# Computed effects of antibody Fv edits against an Actinomycetes ABM domain-containing protein

Target, ABM domain-containing protein (Actinomycetes): MAVVRTTRFQVDPEVVDEFLRRRAVMIDTLRQAFPGLVQARLARVDERTWVDTWLWESAEHVQAALGGAATIPAVPAAFELVSDAEAEQAEVVDAR

Starting antibody Fv, VH and VL, each numbered sequentially: VH: EVQLVQSGPELKKPGASVKVSCKASGYTITDYDMNWVRQAPGQGLEWMGWIKGIFGLPTYADDFKGRFVFSLDTSVSTAYLQISSLKAEDTAVYYCERRSKTSNWGQGTLVTVSS VL: DIQVTQSPSSLSASVGDRVTITCITSTDIGKLLNWYQQKPGKVPKLLISGASSLQPGVPSRFSGSGSGTDFTLTISSLQPEDVATYYCLQTYSRINTFGQGTKVEIK

Structure prediction before any mutation:
């Protein structure tokens, strides 16, 4: 079953451009290292608050990435600029 | 219901190490960040840093860079604080706290360092 | 790092008195300040988030106000169960900072 992982977090407005650059590198590197990431969509709620929605092919793909992604330098680099993260995961039951 | 249950009190000598555990239940530990807070006897609250639930990525306040190490073991839903080369001034209660819309605190772990 | 100066460090007041506690930050933090209560022998408890938003179950005699650098926690009518130490916390920076605490006692 495909799953959506949604993370709400804060980024200091002064470092947004750098965060976006680091996020792009992280996603590119994650896709090379871990199968199953279908889409990553970042949305802005306000000056500091963001919602990042990642569509995965399965919960097993998420688990594999959670278990191994921290060893990829681009991952810690992107998350260094993120604070107060809250995440949830949901099963996809309909998509059009 | 969210619960954070910490390991019991520790009595240590200067130069030793200690590892405090904070076992989480009622939520998925990778979904939230975990804060660590210190309170020396008779003193105020001191924010030590946090560890991101995703990938176990720590951030430390300046006074806690070096001898203090945050980690996660997601297989047992547990956060850890390790303090190496213990000093008398490390004597304190150490709290874990899940920061979210609602704040959830562990019961605290007293670490006593004395000769 | 953002410095937070909390005052007073302690106070004694009578039941029914209005109590005011202030926190001043070294830089503008918008409204990103929380207030915590720690009763004697207990773990800290979040009272107010975002400078002014009361947590569920917190009595309405507690209120928070301020933005920028100056913040106030007010207890409109002090009750015996409000004996505690109160702390503010700035959450604007990735490196958070507690105020020094204000010990509130009944005289």
């Amino acid at each position: 079953m495909a799953v959506v992982r949604t993370t709400r977090f804060q980024v200091d407005p002064e470092v947004v451009d750098e965060f976006l650059r680091r996020r792009a590198v992280m996603i590119d590197t994650l896709r090379q290292a871990f199968p199953g990431l279908v889409q990553a969509r970042l949305a802005r709620v306000d000056e500091r608050t963001w919602v990042d929605t990642w569509l995965w092919e399965s919960a097993e793909h998420v688990q594999a990435a959670l278990g191994g992604a921290a060893t990829i330098p681009a991952v810690p680099a992107a998350f260094e600029l993120v604070s107060d993260a809250e995440a949830e995961q949901a099963e996809v039951v309909d998509a059009r | 219901e969210v619960q954070l249950v910490q390991s019991g009190p520790e009595l240590k000598k200067p130069g030793a190490s200690v590892k405090v555990s904070c076992k989480a239940s009622g939520y998925t530990i990778t979904d939230y960040d975990m804060n660590w807070v210190r309170q020396a006897p008779g003193q105020g609250l001191e924010w030590m840093g946090w560890i991101k639930g995703i990938f176990g990525l720590p951030t430390y306040a300046d006074d806690f860079k070096g001898r203090f190490v945050f980690s996660l073991d997601t297989s047992v839903s547990t956060a850890y604080l390790q303090i190496s080369s213990l000093k008398a001034e490390d004597t304190a209660v150490y709290y874990c706290e899940r920061r979210s819309k609602t704040s959830n605190w562990g019961q605290g772990t007293l670490v006593t360092v004395s000769s | 790092d953002i410095q937070v100066t909390q005052s007073p460090s302690s106070l004694s007041a009578s039941v029914g008195d209005r109590v005011t506690i202030t926190c001043i930050t070294s830089t503008d933090i918008g409204k990103l300040l929380n207030w915590y209560q720690q009763k004697p022998g207990k773990v800290p408890k979040l009272l107010i988030s975002g400078a002014s938003s009361l947590q569920p179950g917190v009595p309405s005699r507690f209120s928070g106000s301020g933005s920028g650098t100056d913040f106030t926690l007010t207890i409109s009518s002090l009750q015996p169960e409000d004996v505690a130490t109160y702390y503010c916390l700035q959450t604007y920076s990735r490196i958070n900072t507690f105020g020094q605490g204000t010990k509130v006692e009944i005289k």

The structures and binding changes reported here are what a computational model predicted; none was observed in an experiment.

## VH aspartate 33 to asparagine, VH isoleucine 54 to serine

It was VH aspartate 33 to asparagine with VH isoleucine 54 to serine whose consequences were examined first: predicted binding worsened greatly against the parent, the best design so far. In the parent, the side chain of VH Asp33 (CDR-H1) hydrogen-bonded to the backbone of target Asp84 and Ala85, and VH Ile54 (CDR-H2) lay against target Leu66 and Phe79. The variant's pose was too uncertain to show what replaced these contacts, so the loss could not be assigned to either edit. The parent was kept.

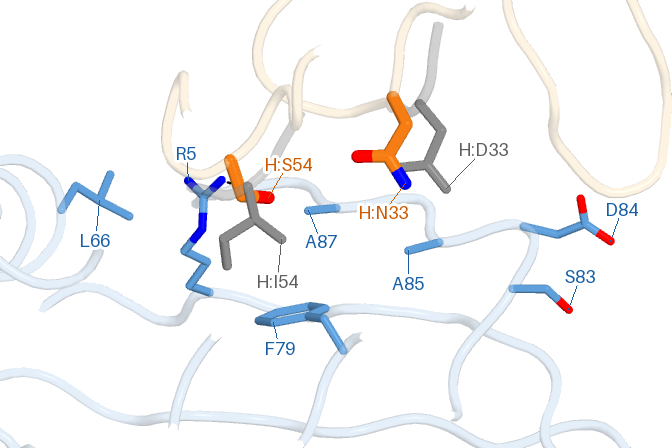
VH aspartate 33 to asparagine and VH isoleucine 54 to serine, old side chains gray and new ones orange, with target Arg5, Leu66, Phe79, Ser83, Asp84, Ala85 and Ala87 in blue. Throughout, dashed lines are the polar contacts of just the one model drawn; the text goes by what most predictions agree on, which may be fewer bonds.

## VH aspartate 31 to asparagine, VH lysine 52 to methionine, VH isoleucine 54 to serine

Versus the parent, the variant with VH aspartate 31 to asparagine, VH lysine 52 to methionine and VH isoleucine 54 to serine was probably much the stronger binder. Asn31 (CDR-H1) gave up a salt bridge with target Arg5 but kept a hydrogen bond to it, and its side chain gained one to the backbone of target Ala87. Met52 (CDR-H2) lost the lysine's hydrogen bonds to the backbone of target Phe79 and Val82 but still packed on Phe79. Ser54 exchanged hydrophobic contact for a hydrogen bond to target Arg5. Methionine's uncharged side chain perhaps suited Phe79 better, though the three effects were not separated. All three edits were carried forward.

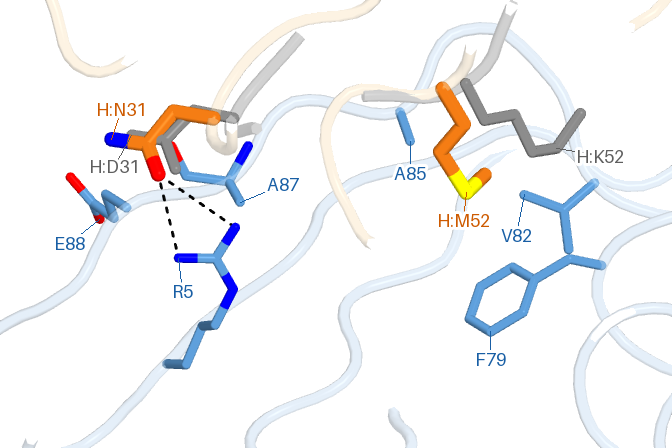
VH aspartate 31 to asparagine and VH lysine 52 to methionine, with target Arg5, Phe79, Val82, Ala85, Ala87 and Glu88.

## VL threonine 91 to arginine

VL threonine 91 to arginine appeared strongly detrimental to predicted binding. Thr91 (CDR-L3) had only grazed target Asp84, whereas Arg91 formed a salt bridge with it. VL Arg94 also gained a hydrogen bond to the backbone of target Phe79. These gains do not explain the loss. One possibility is that the new charge was redundant, since VH Arg99 already paired with Asp84. The parent stayed in place.

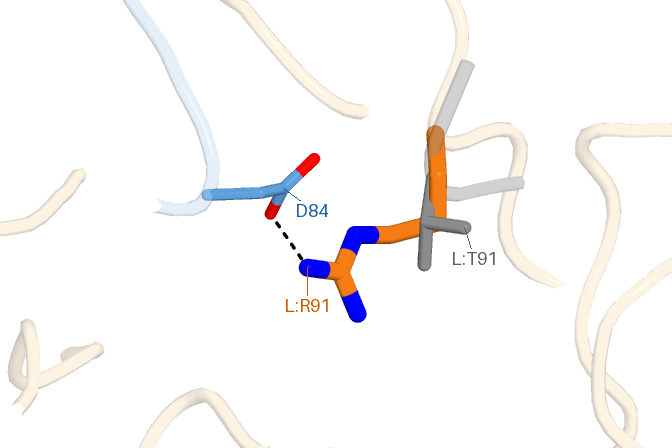
VL threonine 91 to arginine, with target Asp84.

## VH serine 54 to aspartate, VH phenylalanine 55 to tyrosine, VL tyrosine 92 to aspartate

It was through VH serine 54 to aspartate, VH phenylalanine 55 to tyrosine and VL tyrosine 92 to aspartate that the binder was modified, and its predicted affinity for the target fell sharply. Before the change, VH Ser54 hydrogen-bonded to target Arg5, VH Phe55 (CDR-H2) filled a hydrophobic patch of target Leu66, Ala69, Val75 and Phe79, and VL Tyr92 (CDR-L3) packed on target Arg48. No reliable new contacts emerged. Tyrosine's polar hydroxyl may have fitted the hydrophobic patch poorly, but the edits were not tested apart. None was kept.

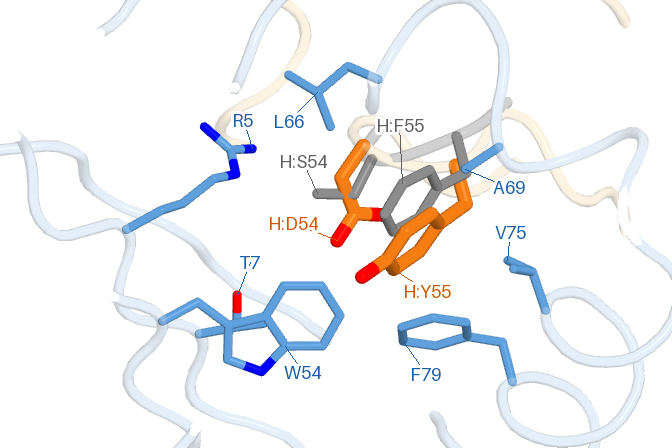
VH phenylalanine 55 to tyrosine and VH serine 54 to aspartate, laid onto the earlier design's pose, with target Arg5, Thr7, Trp54, Leu66, Ala69, Val75 and Phe79.

## VH asparagine 31 to aspartate, VH aspartate 33 to asparagine

The variant with VH asparagine 31 to aspartate and VH aspartate 33 to asparagine probably bound much less strongly. The first edit restored the starting residue. In the parent, Asn31 hydrogen-bonded to target Arg5 and to the backbone of target Ala87, while the side chain of VH Asp33 reached the backbone of target Ala85. The variant's own contacts could not be read with confidence. Aspartate's negative charge may have been unwelcome near target Glu86 and Glu88, despite the nearby arginine. The parent was unchanged.

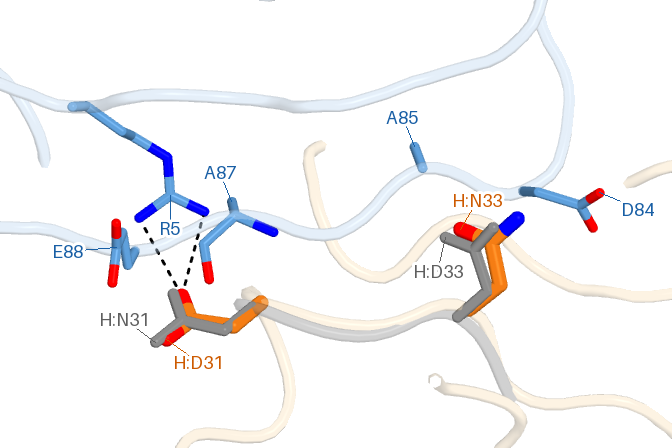
VH asparagine 31 to aspartate and VH aspartate 33 to asparagine, with target Arg5, Asp84, Ala85, Ala87 and Glu88.

## VH aspartate 33 to glycine, VL arginine 94 to aspartate

In the variant with VH aspartate 33 to glycine and VL arginine 94 to aspartate, the predicted bond with the target was far weaker than in the parent. Glycine removed the side chain that had hydrogen-bonded to the backbone of target Ala85. VL Arg94 (CDR-L3) had hydrogen-bonded to the backbone of target Glu80 and Val82 and packed on Glu80 and Ser83. Aspartate probably set a negative charge near that of Glu80, but the pose was unreliable and the edits came together. Neither was retained.

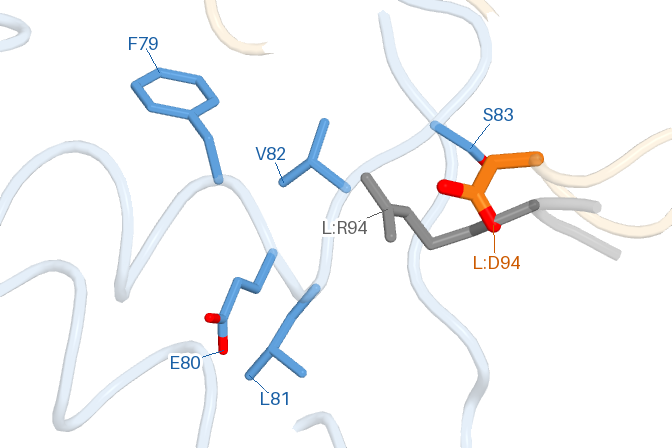
VL arginine 94 to aspartate, laid onto the earlier design's pose, with target Phe79, Glu80, Leu81, Val82 and Ser83.

## VH arginine 99 to threonine, VL arginine 94 to glutamate

It was VH arginine 99 to threonine with VL arginine 94 to glutamate whose consequences came next: predicted binding worsened greatly. VH Arg99 (CDR-H3) had formed a salt bridge with target Asp84, which uncharged threonine could not make. VL Arg94 had held the backbone of target Glu80 and Val82. Glutamate there probably faced repulsion from Glu80, though the uncertain pose left each edit's share unknown. The parent remained.

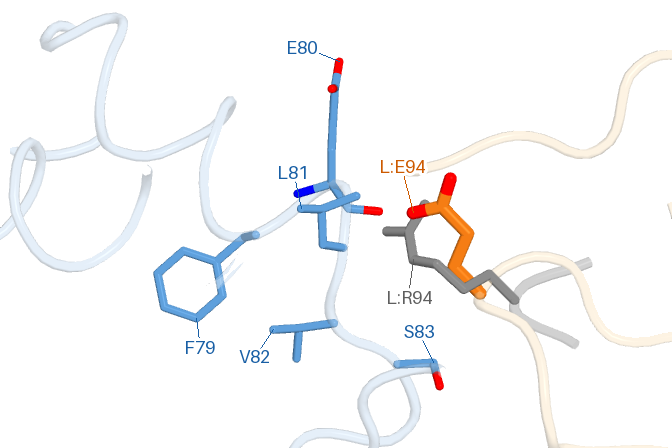
VL arginine 94 to glutamate, with target Phe79, Glu80, Leu81, Val82 and Ser83.

## VH aspartate 33 to arginine, VH leucine 57 to glycine, VL arginine 94 to glycine

Versus the parent, the variant with VH aspartate 33 to arginine, VH leucine 57 to glycine and VL arginine 94 to glycine was probably much the weaker binder. VH Asp33 had contacted the backbone of target Ala85, VH Leu57 (CDR-H2) had packed on target Pro76 and Phe79, and VL Arg94 had gripped the Glu80 to Ser83 stretch. The likeliest reason was that glycine, lacking a side chain, left two contact sites empty, although no dependable pose confirmed this. The edits were dropped.

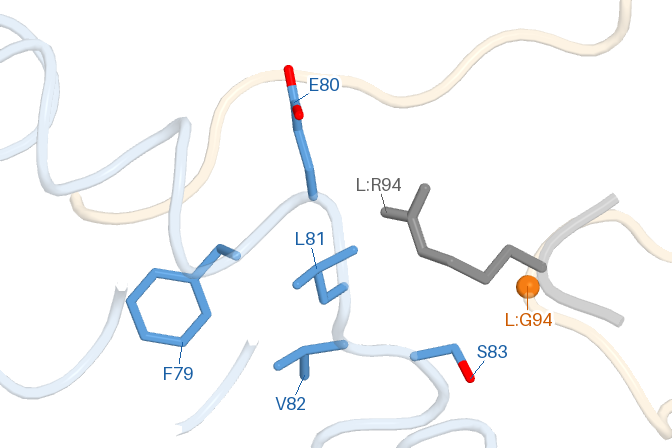
VL arginine 94 to glycine, laid onto the earlier design's pose, with target Phe79, Glu80, Leu81, Val82 and Ser83.

## VH aspartate 33 to asparagine

VH aspartate 33 to asparagine, now alone, appeared inconsequential for predicted binding. Asn33 merely brushed target Asp84 and Ala85, losing the hydrogen bond to the Ala85 backbone, and the salt bridge between VH Arg99 and target Asp84 also disappeared. In return, VH Ser100 gained a hydrogen bond to target Glu86, which may have offset the losses. The result also suggests that aspartate 31 did the harm when the two edits were paired. The parent kept Asp33.

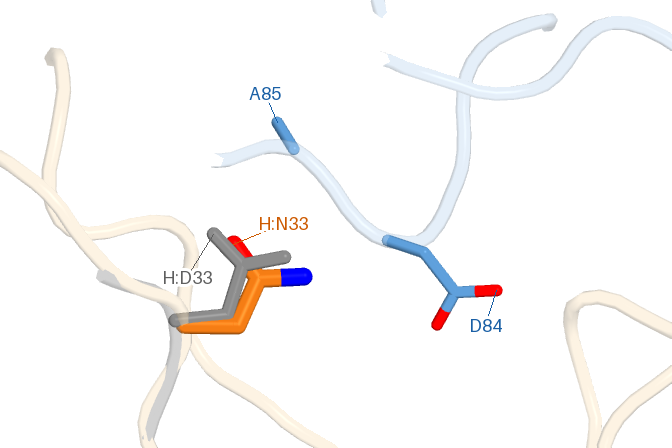
VH aspartate 33 to asparagine, with target Asp84 and Ala85.

## VH aspartate 33 to asparagine, VL leucine 32 to aspartate

It was through VH aspartate 33 to asparagine and VL leucine 32 to aspartate that the binder was modified, and its predicted affinity for the target rose markedly. As before, Asn33 made only slight contact and the Arg99 salt bridge was lost. VL Leu32 (CDR-L1) had just touched target Arg48, and Asp32 made no steady contact at all. Yet VL Tyr92 gained a hydrogen bond to Arg48, and VL Arg94 one to the backbone of target Phe79. Since asparagine 33 alone changed little, the gain seems to depend on Asp32, whose negative charge may favor the region near Arg48. Both edits joined the parent.

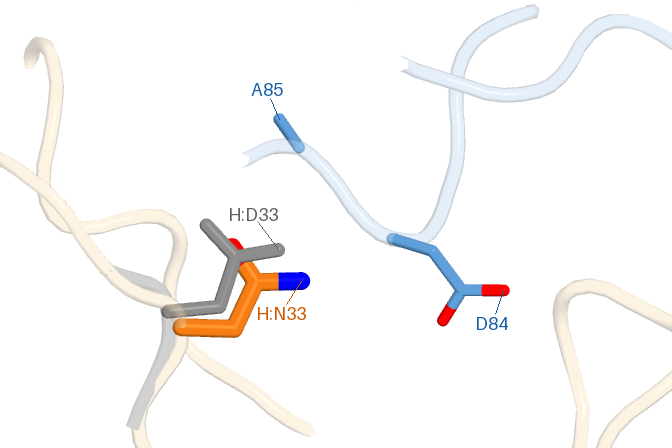
VH aspartate 33 to asparagine, with target Asp84 and Ala85.

## VH leucine 57 to tyrosine, VH serine 100 to glycine

The variant with VH leucine 57 to tyrosine and VH serine 100 to glycine probably bound much less strongly. Leu57 had packed on target Pro76 and Phe79, and VH Ser100 (CDR-H3) had hydrogen-bonded to target Glu86. Glycine has no side chain with which to replace that bond, a possible contributor, but the new pose was unclear and the edits were not separated. The parent was retained.

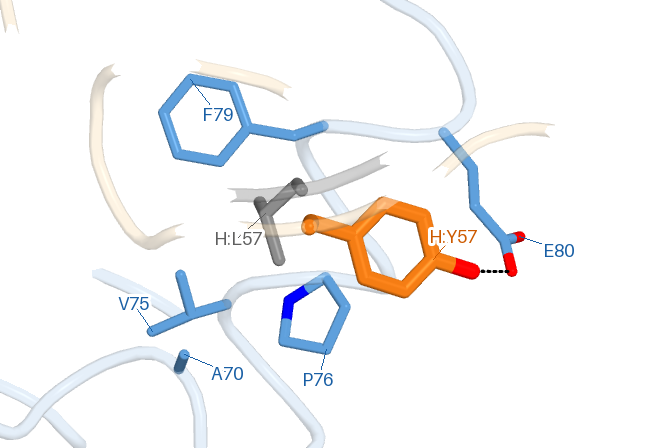
VH leucine 57 to tyrosine, with target Ala70, Val75, Pro76, Phe79 and Glu80.

## VH phenylalanine 55 to serine, VH leucine 57 to isoleucine

In the variant with VH phenylalanine 55 to serine and VH leucine 57 to isoleucine, the predicted bond with the target was far weaker than in the parent. Phe55 had covered target Leu66, Ala69, Val75 and Phe79, beside Leu57 on Pro76 and Phe79. Small, polar serine probably could not fill the aromatic ring's place. The model gave no trustworthy contacts for either new residue, and both edits were rejected.

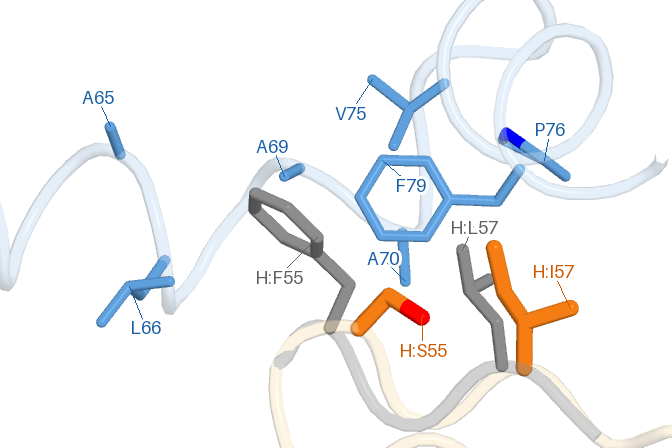
VH phenylalanine 55 to serine and VH leucine 57 to isoleucine, with target Ala65, Leu66, Ala69, Ala70, Val75, Pro76 and Phe79.

## VH asparagine 33 to tyrosine, VH arginine 99 to isoleucine, VH serine 100 to threonine

It was VH asparagine 33 to tyrosine, VH arginine 99 to isoleucine and VH serine 100 to threonine whose consequences were tested together: predicted binding worsened greatly. Tyr33 gained packing on target Ser83 and Ala85, and position 99 went on making only marginal contact with target Glu86. Thr100, however, lost serine's hydrogen bond to Glu86, and VL Arg94 lost its bond to the Phe79 backbone. Those lost polar contacts may have outweighed the new packing. The parent stood.

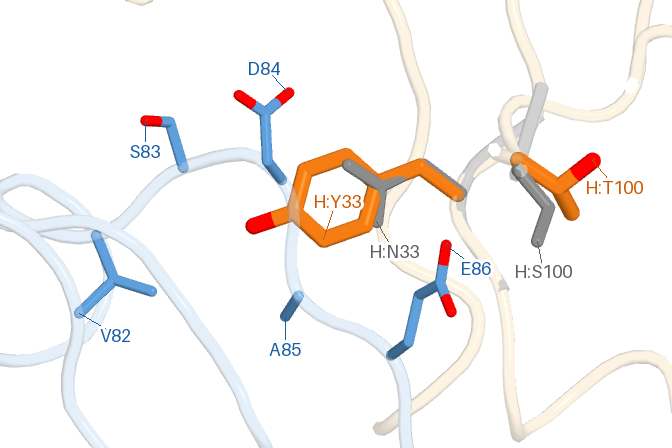
VH asparagine 33 to tyrosine and VH serine 100 to threonine, with target Val82, Ser83, Asp84, Ala85 and Glu86.

## VH leucine 57 to tyrosine

Versus the parent, the VH leucine 57 to tyrosine variant was probably much the weaker binder. Tyr57 still packed on target Pro76 and Phe79, and added packing and a hydrogen bond to target Glu80. VL Arg94 gained contact with target Val82 but lost its hydrogen bond to the Phe79 backbone. The added contacts do not account for the decline; tyrosine may simply have been too large for leucine's place. Leu57 was kept.

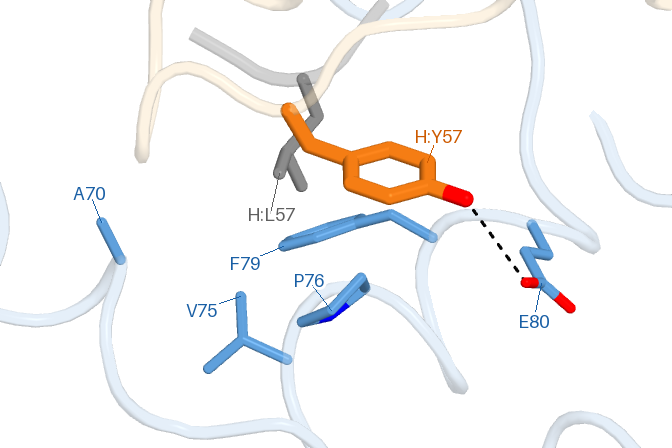
VH leucine 57 to tyrosine, with target Ala70, Val75, Pro76, Phe79 and Glu80.

## VH asparagine 33 to phenylalanine, VH phenylalanine 55 to valine

VH asparagine 33 to phenylalanine with VH phenylalanine 55 to valine appeared strongly detrimental to predicted binding. Asn33 had made little contact with target Asp84 and Ala85, while Phe55 had packed broadly on target Leu66, Ala69, Val75 and Phe79. Valine is hydrophobic but smaller and not aromatic, so it probably covered less of that patch. The uncertain pose could not exclude a cost from Phe33. Neither edit was adopted.

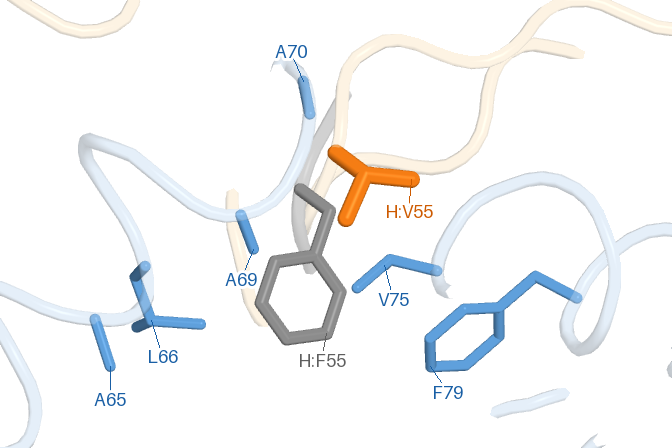
VH phenylalanine 55 to valine, with target Ala65, Leu66, Ala69, Ala70, Val75 and Phe79.

## VH tryptophan 50 to phenylalanine

It was through VH tryptophan 50 to phenylalanine that the binder was modified, and its predicted affinity for the target rose plainly. Trp50 (CDR-H2) had packed on target Ser83, while Phe50 made no steady contact with the target. The contacts therefore do not explain the gain, though the smaller ring may have relieved crowding. Phe50 was carried forward.

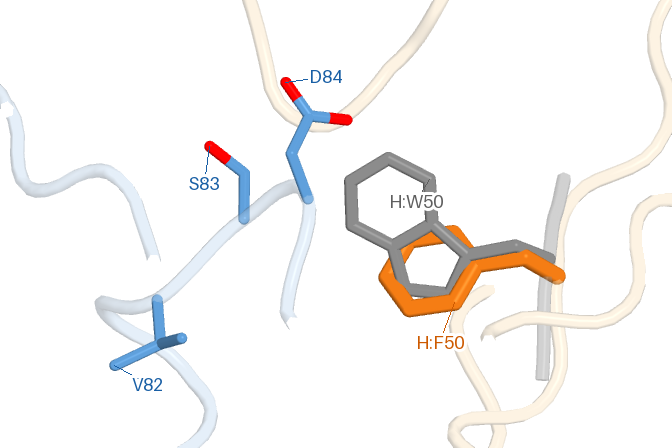
VH tryptophan 50 to phenylalanine, with target Val82, Ser83 and Asp84.

## VH phenylalanine 55 to tyrosine, VL threonine 91 to leucine, VL arginine 94 to methionine

The variant with VH phenylalanine 55 to tyrosine, VL threonine 91 to leucine and VL arginine 94 to methionine probably bound much less strongly. Tyr55 packed on the same target residues as Phe55, and Leu91, like Thr91, only skimmed target Asp84. Met94 still packed on target Glu80 and Val82 but lost arginine's hydrogen bonds to their backbone, which methionine's side chain is poorly suited to replace. VH Met52 also lost contact with target Ala85. The joint test left the shares unresolved, and the parent was unchanged.

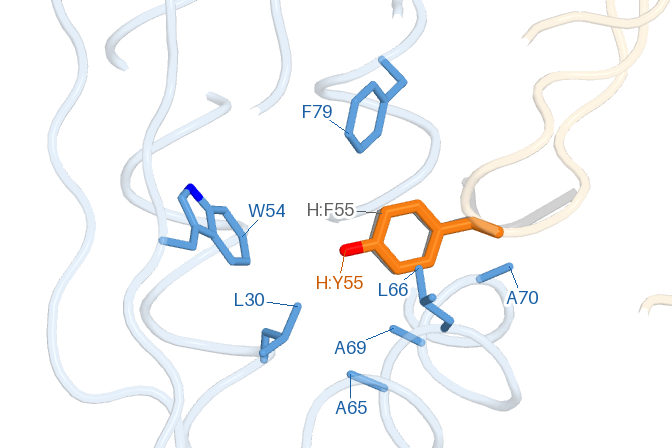
VH phenylalanine 55 to tyrosine, with target Leu30, Trp54, Ala65, Leu66, Ala69, Ala70 and Phe79.

## The best design

The best design was the parent carrying VH Asn31, Asn33, Phe50, Met52 and Ser54 and VL Asp32. It was predicted to bind far more strongly than the starting antibody.

Final antibody Fv, VH and VL: VH: EVQLVQSGPELKKPGASVKVSCKASGYTITNYNMNWVRQAPGQGLEWMGFIMGSFGLPTYADDFKGRFVFSLDTSVSTAYLQISSLKAEDTAVYYCERRSKTSNWGQGTLVTVSS VL: DIQVTQSPSSLSASVGDRVTITCITSTDIGKDLNWYQQKPGKVPKLLISGASSLQPGVPSRFSGSGSGTDFTLTISSLQPEDVATYYCLQTYSRINTFGQGTKVEIK

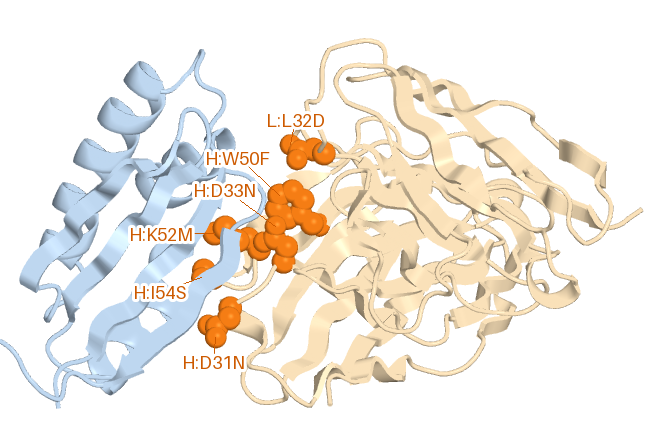
The whole final complex, target pale blue and binder pale orange, with side chains that differ from the start as orange spheres.

## What this target wants from a binder

The predictions favor a hydrophobic core in CDR-H2. VH Phe55 covers target Leu66, Ala69, Val75 and Phe79, and tyrosine, serine and valine all accompanied large losses there, though always alongside other edits. VH Leu57 belongs on target Pro76 and Phe79: tyrosine was costly even alone, while glycine and isoleucine failed only in company. VH Met52 and Ser54 arrived in a favorable combination, so their separate value is unknown.

Around this core, polar side chains seem to matter. VH Asn31 meets target Arg5 and Ala87, and looks preferable to aspartate. VL Arg94 should probably stay, since its side chain holds the backbone of target Glu80 and Val82; acidic residues, glycine and methionine all coincided with losses, never in isolation. VL Tyr92 and Asp32 appear to suit the area near target Arg48, and VH Ser100 offers a hydrogen bond to target Glu86.

VH position 33 tolerates asparagine, but larger residues there only appeared in losing combinations. The predictions advise against arginine at VL position 91, despite its salt bridge with target Asp84. That case and VH Tyr57 carry the broadest lesson: an added contact does not guarantee stronger predicted binding, and VH Phe50 shows that losing one need not weaken it.